# Designing a minibinder against phosphatase TM_1254

The target is phosphorylated carbohydrates phosphatase TM_1254 from Roseburia.

Target sequence: MKKQYILFDFDGVIVNTEPQNAHYLQETLKSFGVYMDHEELKGFIGVNSREKILHYLSRSKENVSWEMYQKRRKEMGNTYENDAICPMPGLQELFQWMKGRNLKAGLVTSTSAKYIITALNRIKMTDYFSVIVCGDMCEKRKPYPDGYLKAIQLLQAEKDEVVAIEDSSTGIHAAIQAGIDVIGYTGSGIKQDTGEATAVFSSFQDIQHFLETAIL

Starting binder: RRRRRRRKNLTFRIIFKNSSGDTVVLFESELDERGKFGRLDDDDDDDDDDDDIEDIIDEIEEALEEVAKDRGYKLEEYEDDDDDDDVTFIVYP

The predicted pose of the binder on its target:
Amino acid sequence: MKKQYILFDFDGVIVNTEPQNAHYLQETLKSFGVYMDHEELKGFIGVNSREKILHYLSRSKENVSWEMYQKRRKEMGNTYENDAICPMPGLQELFQWMKGRNLKAGLVTSTSAKYIITALNRIKMTDYFSVIVCGDMCEKRKPYPDGYLKAIQLLQAEKDEVVAIEDSSTGIHAAIQAGIDVIGYTGSGIKQDTGEATAVFSSFQDIQHFLETAIL
Amino acid sequence: RRRRRRRKNLTFRIIFKNSSGDTVVLFESELDERGKFGRLDDDDDDDDDDDDIEDIIDEIEEALEEVAKDRGYKLEEYEDDDDDDDVTFIVYP
Repeated sequence: MKKQYILFDFDGVIVNTEPQNAHYLQETLKSFGVYMDHEELKGFIGVNSREKILHYLSRSKENVSWEMYQKRRKEMGNTYENDAICPMPGLQELFQWMKGRNLKAGLVTSTSAKYIITALNRIKMTDYFSVIVCGDMCEKRKPYPDGYLKAIQLLQAEKDEVVAIEDSSTGIHAAIQAGIDVIGYTGSGIKQDTGEATAVFSSFQDIQHFLETAIL
Repeated sequence: RRRRRRRKNLTFRIIFKNSSGDTVVLFESELDERGKFGRLDDDDDDDDDDDDIEDIIDEIEEALEEVAKDRGYKLEEYEDDDDDDDVTFIVYP
């Protein structure tokens, strides 16, 4: 079937936000005397869990409340407002190619709308997407298919016209559950299980080539 | 200002006009009258209210105000008088 729509994940696909988010988490916990090793920190990548954070905070000598954590975390910084964020390599070329082929892009993310609006403005990509579906716009976040299904509905697309680009097992599973093809992207350098994806690539140049030769 | 609450769905839309004057629909969504976005493992549910959608719209408006200031753009909000549940934000030069 002829693909007409590409649905992008944001974190780890458009911008490599996960290392900075993990850094802020680690520094916030450290400020309360709580230290995580490398494997523990990996357990938070792609997952935001109040209960898991509170579990780690119970190791502190302080009696740290969720409100105390949130205040300290806010003081550490905001990845989506960080001056250093920039699009992943090769995205500008991919989007120029998509425009030349009249392919439409959408964004489907578990991140909240206010952060997505801010980040897209900073990286000057606000007008790259025909639809944007954020985590706070869906009843259930990834790995549930809700965001992808909503994007398909808003585009008035057929599922066989759509391919997703994801970097995580939860996002790949969400796309599969929505009934759409999904390409795994590993270019962020963060190791995640992409084994359920239709195909996996580490660069957008290779993704473009795959789209040209195998799908379009 | 009192919002009508009898509608089954709330529809909202966010529109950017790019530097060429073309429109891009950034968000377009329909929400049921429960107004709830899903509860997740990382979600704090202490604030249980049926105004969750209004809180989200307020946060979006605040972010759009910052975008408009940054670009020297204007932000306008429209409500459709045919359907009290339609809200549109437009950001333009």

All structures and binding effects here are computed, and it would take experiments to confirm them.

## The loop near target R141

The first variant is G38->E, at a binder loop glycine that only grazes target R141. For this replacement, predicted binding is about steady. The glutamate finds no lasting partner, the binder shifts, and its F27 loses contact with target A113. An opposite charge placed near R141 evidently does not guarantee a salt bridge. The starting design remains the parent.

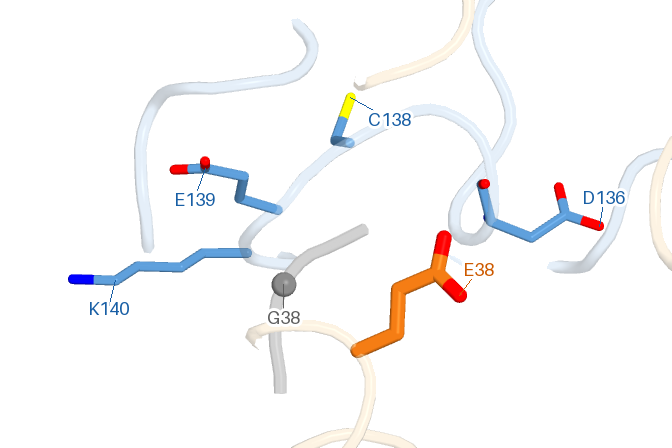
G38->E near target D136, C138, E139 and K140, with the old side chain gray, the new one orange and target residues blue. Dashes in these pictures mark polar contacts in a single prediction; the text follows the consensus of the predictions, so the two can differ.

Next, G38->R is combined with F16->Q in strand 1, where the phenylalanine brushes target T126. Here the pair lowers predicted binding. Q16 just reaches target D127, and R38 has no stable contact. As the binder moves, L26 loses its backbone hydrogen bond to target I132 and F27 leaves target C134. That loosening may explain the drop, but neither replacement can be singled out, and both are discarded.

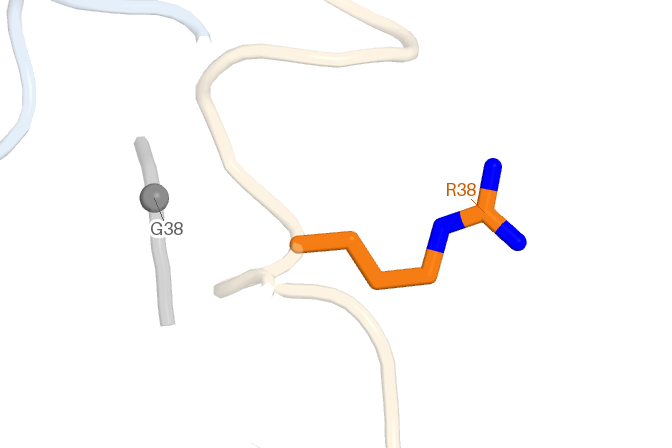
G38->R, with the old binder overlaid on the new pose and no target residue close enough to draw.

## Strand 2 and the adjoining loop

V25->T changes a strand 2 valine that lightly touches target F129, S130 and V131. Carrying this replacement, the complex is predicted to be more stable than the parent complex. T25 hydrogen-bonds to the backbone of target T126 and F129 and rests against I132. In the shifted pose, binder L26 gains a backbone hydrogen bond to target S130, although the L26 side chain leaves I132 and F27 leaves A113.

Threonine keeps valine's branched, strand-friendly shape while adding a hydroxyl, which probably suits the exposed backbone of this target loop. This variant becomes the parent.

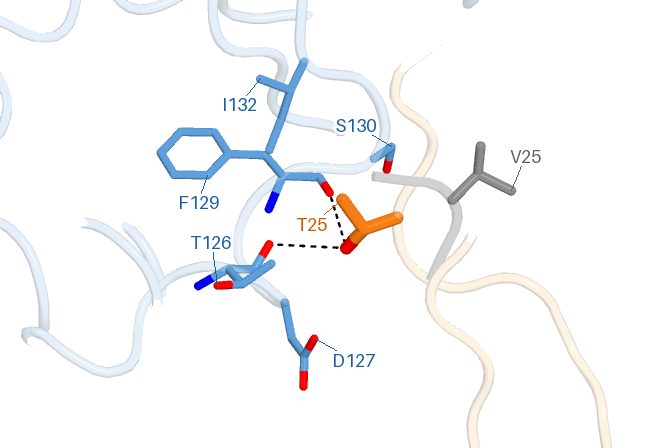
V25->T beside target T126, D127, F129, S130 and I132.

G35->V and K36->R come together, at binder loop positions with no lasting target contact. For this pair, predicted binding is higher. V35 now skims target D136 and C138, while R36 still has no partner. Such light contact explains little. Valine may restrict a flexible loop, but the two replacements are not tested separately. Both pass into the new parent.

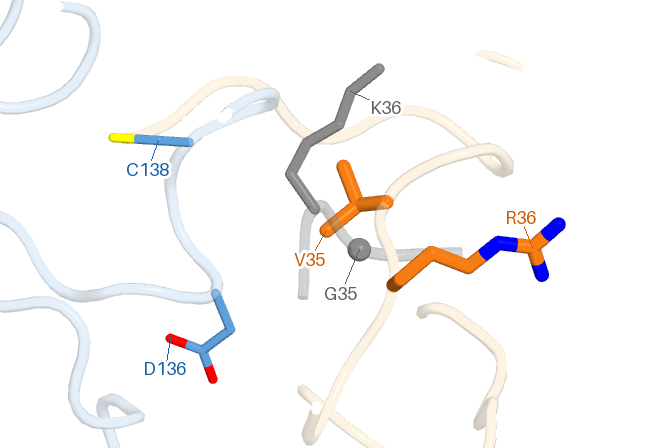
G35->V and K36->R near target D136 and C138, with the old binder overlaid on the new pose.

L26->Y alters the strand 2 residue whose backbone pairs with target S130 and I132. Here the replacement lowers predicted binding. The tyrosine keeps those hydrogen bonds and reaches target L154, and binder R34 gains a salt bridge to target E139, but binder V24 loses contact with target D127. The larger ring may sit less comfortably along the paired strands, though the contacts do not settle it. The parent keeps L26.

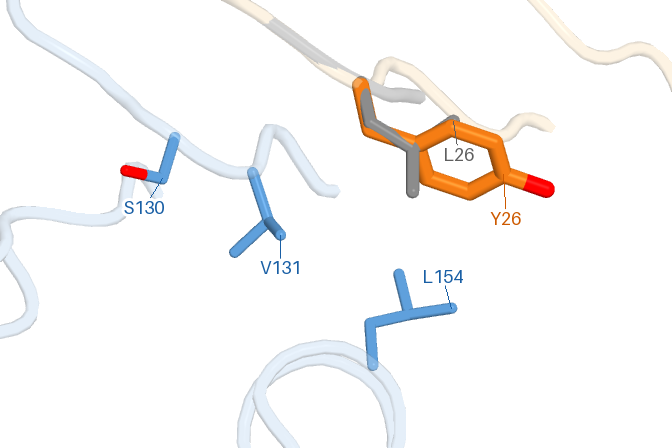
L26->Y with target S130, V131 and L154.

The next variant joins E30->R, at a strand 2 position with no stable contact in the parent, to R39->V, which removes a binder loop arginine lying close to the like charge of target R141. Carrying both, the modelled complex appears about as stable as the parent's. R30 finds no partner, while V39 lies against R141. Exchanging a possible repulsion for a nonpolar contact brings no clear benefit, perhaps because the charges are exposed to water. Neither replacement is kept.

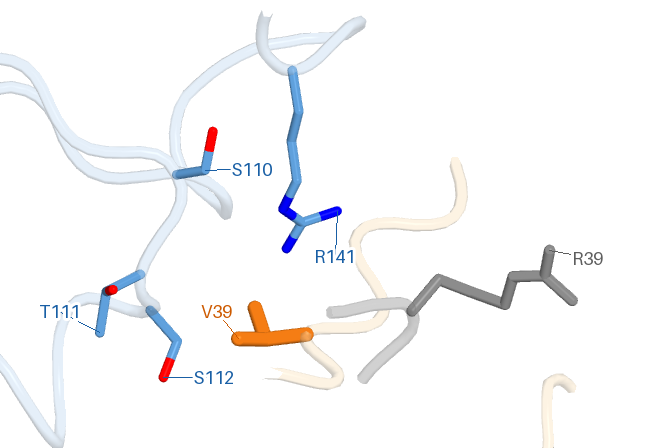
R39->V near target S110, T111, S112 and R141, with the old binder overlaid on the new pose.

E30->R is then tried alone, again replacing a glutamate with no lasting partner. For this charge reversal, predicted binding is steady. The arginine also stays clear of the target, which probably explains the tolerance and suggests that R39->V contributed little to the previous variant. The parent is unchanged.

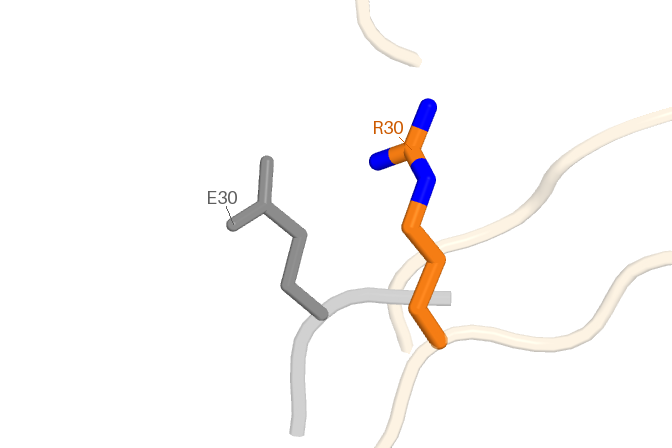
E30->R, with no target residue near enough to be drawn.

Now L26->Y, at the backbone pairing with target S130 and I132, is combined with R39->V, next to target R141. Here the combination reduces predicted binding. Y26 again keeps its hydrogen bonds and meets target L154, but V39 makes no stable contact, and the binder shifts so that F27 loses target C134. The tyrosine is the likelier cause, since it is also unfavorable alone. The pair is dropped.

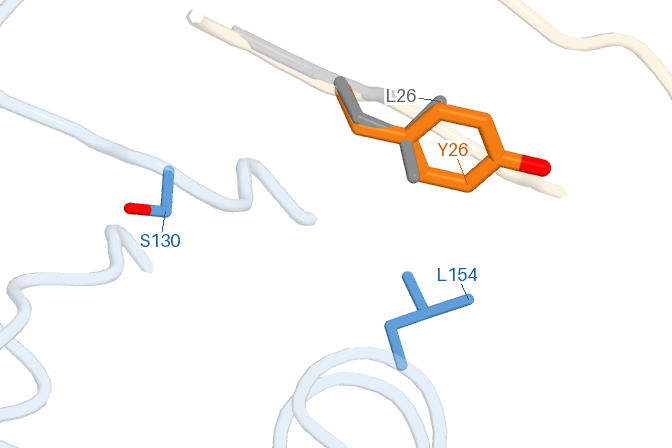
L26->Y, in the variant with R39->V, beside target S130 and L154.

Another variant pairs L26->Y with L31->M, where the strand 2 leucine grazes target D136 and M137. Carrying these two, the complex is predicted to be less stable than the parent's. Y26 makes the same contacts as before, M31 brushes only D136, and binder V35 picks up target E139. Every variant with Y26 falls behind despite reaching target L154, so the tyrosine is again the likely liability. The parent stays.

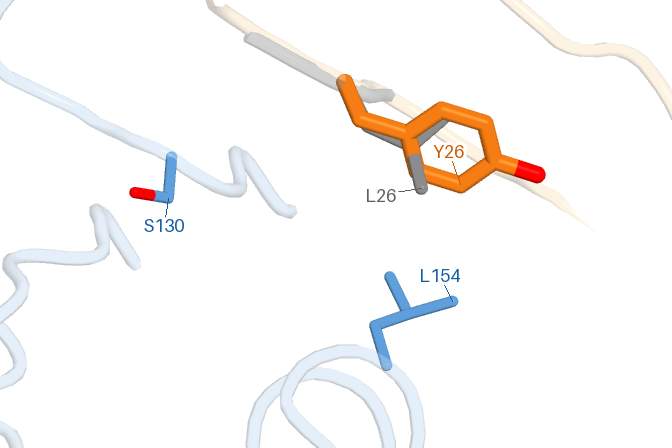
L26->Y, in the variant with L31->M, beside target S130 and L154.

## Strand 2 side chains and the acidic loop

E28->M replaces a strand 2 glutamate resting against target L154, and D41->E lengthens a binder loop residue with no lasting contact. For this pair, predicted binding is far lower. The binder shifts, M28 only skims target I132 and L154, and E41 remains unpartnered. Methionine might seem a natural match for those hydrophobic residues, but glutamate may be better suited to a site with target K150 nearby. D41->E could also contribute, and neither is retained.

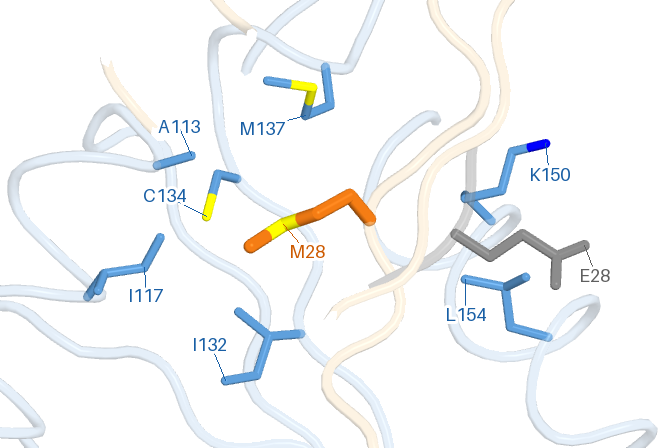
E28->M with target residues including I132, M137, K150 and L154.

L40->N changes a binder loop leucine that in the parent only brushes target N48. Here the replacement sharply lowers predicted binding. N40 has no stable contact, and the pose moves. Losing so faint a contact hardly explains the size of the effect. The leucine may instead help shape the loop in a way that a small polar residue cannot. L40 stays.

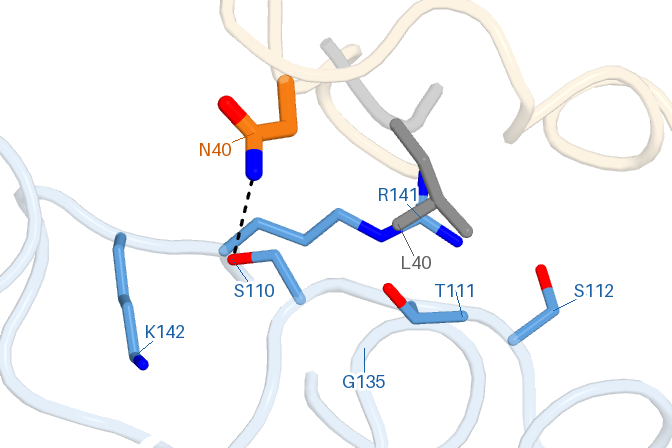
L40->N near target S110, T111, S112, G135, R141 and K142.

V24->T changes the strand 2 valine lying against target D127, together with D45->L at a binder loop position without a stable contact. Carrying both, the modelled complex appears much less stable than the parent's. T24 only grazes target T126, D127 and F129. L45 contacts target Y115 and hydrogen-bonds to it through its backbone, and binder L26 regains side-chain contact with target I132.

In this shifted pose, however, binder T25 loses its hydrogen bonds to target T126 and F129 and its contact with I132. That plausibly outweighs the gains, though either replacement could be responsible. Both are discarded.

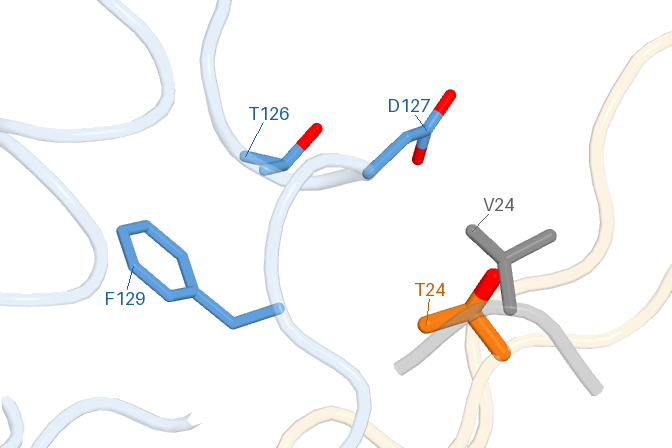
V24->T beside target T126, D127 and F129.

F37->H and D42->E alter two binder loop residues that lack lasting contacts in the parent. For this pair, predicted binding is roughly unchanged. The binder shifts, and the H37 backbone hydrogen-bonds to target R141. E42 lies against target S49, R50 and W66 and hydrogen-bonds to the R50 backbone, while binder V35 reaches target E139. Ordering a flexible, charged loop may cost about as much as these contacts return. The parent is retained.

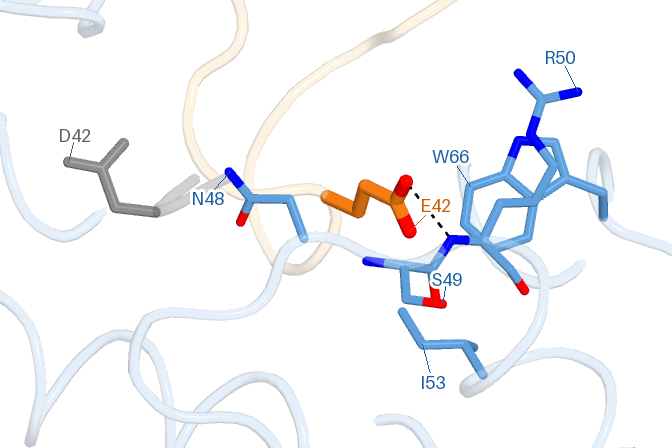
D42->E near target N48, S49, R50, I53 and W66, with the old binder overlaid on the new pose.

## The patch around target M137

F27->W enlarges the strand 2 ring that sits among target I117, I132, C134 and M137. Here the replacement greatly reduces predicted binding. W27 keeps I117, I132 and M137 but loses C134. The binder moves, V24 leaves target D127, and T25 loses both hydrogen bonds to the target backbone. Tryptophan is probably too bulky for this patch and displaces the strand. F27 stays.

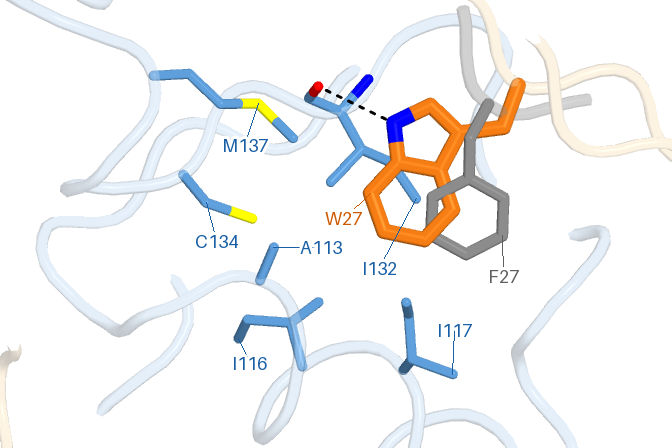
F27->W among target A113, I116, I117, I132, C134 and M137, with the old binder overlaid on the new pose.

L31->E puts a charge where the binder's leucine lightly touches target D136 and M137. Carrying it, the complex is predicted to be far less stable than the parent's. E31 makes no lasting contact and the pose shifts, breaking the hydrogen bonds from binder L26 to target S130 and from binder S29 to the target M137 backbone. Repulsion from D136 and the loss of a nonpolar side chain beside M137 are plausible causes. The replacement is dropped.

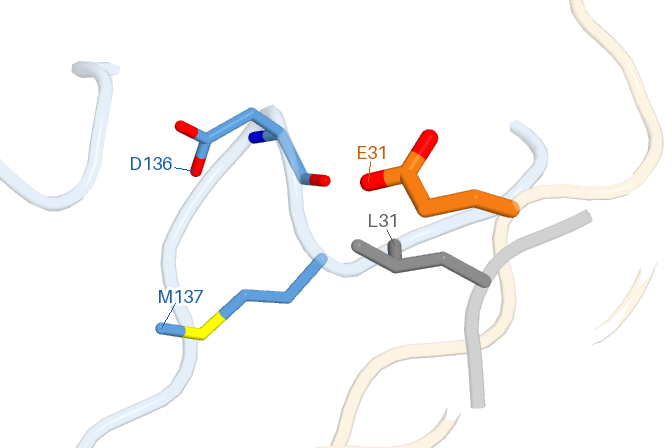
L31->E near target D136 and M137.

## What this target wants

The best design carries V25->T, G35->V and K36->R, and is predicted to bind far better than the starting binder.

Final binder: RRRRRRRKNLTFRIIFKNSSGDTVTLFESELDERVRFGRLDDDDDDDDDDDDIEDIIDEIEEALEEVAKDRGYKLEEYEDDDDDDDVTFIVYP

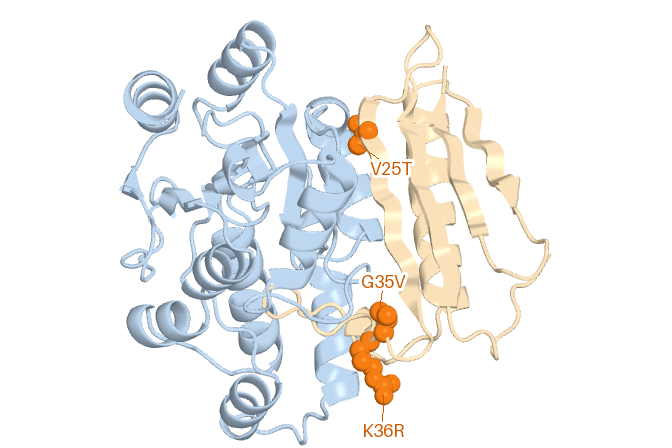
The whole final complex, with the target pale blue, the binder pale orange and the side chains that differ from the start as orange spheres.

The predictions favor a binder strand paired with the target backbone at S130 and I132. On that strand, they favor threonine at 25 to hydrogen-bond with target T126 and F129, leucine over tyrosine at 26, and phenylalanine over tryptophan at 27, against target I117, I132, C134 and M137. Binder S29 adds a hydrogen bond to the M137 backbone. V24 and E28 are worth keeping, as is the V35 and R36 pair, though all were changed only in combinations.

Helix 1 supplies much of the remaining modelled interface, but no variant tests it. Binder E59 forms a salt bridge with target K114, nonpolar I60, A63 and L64 cover target A113 and I117, and D70 and R71 hydrogen-bond to target N121.

The predictions argue against larger rings at binder positions 26 and 27, glutamate at 31 and asparagine at 40, and they tolerate a charge reversal at 30. New contacts elsewhere do not reliably help, so the modelled priority is to keep strand 2 seated with its hydrogen bonds intact.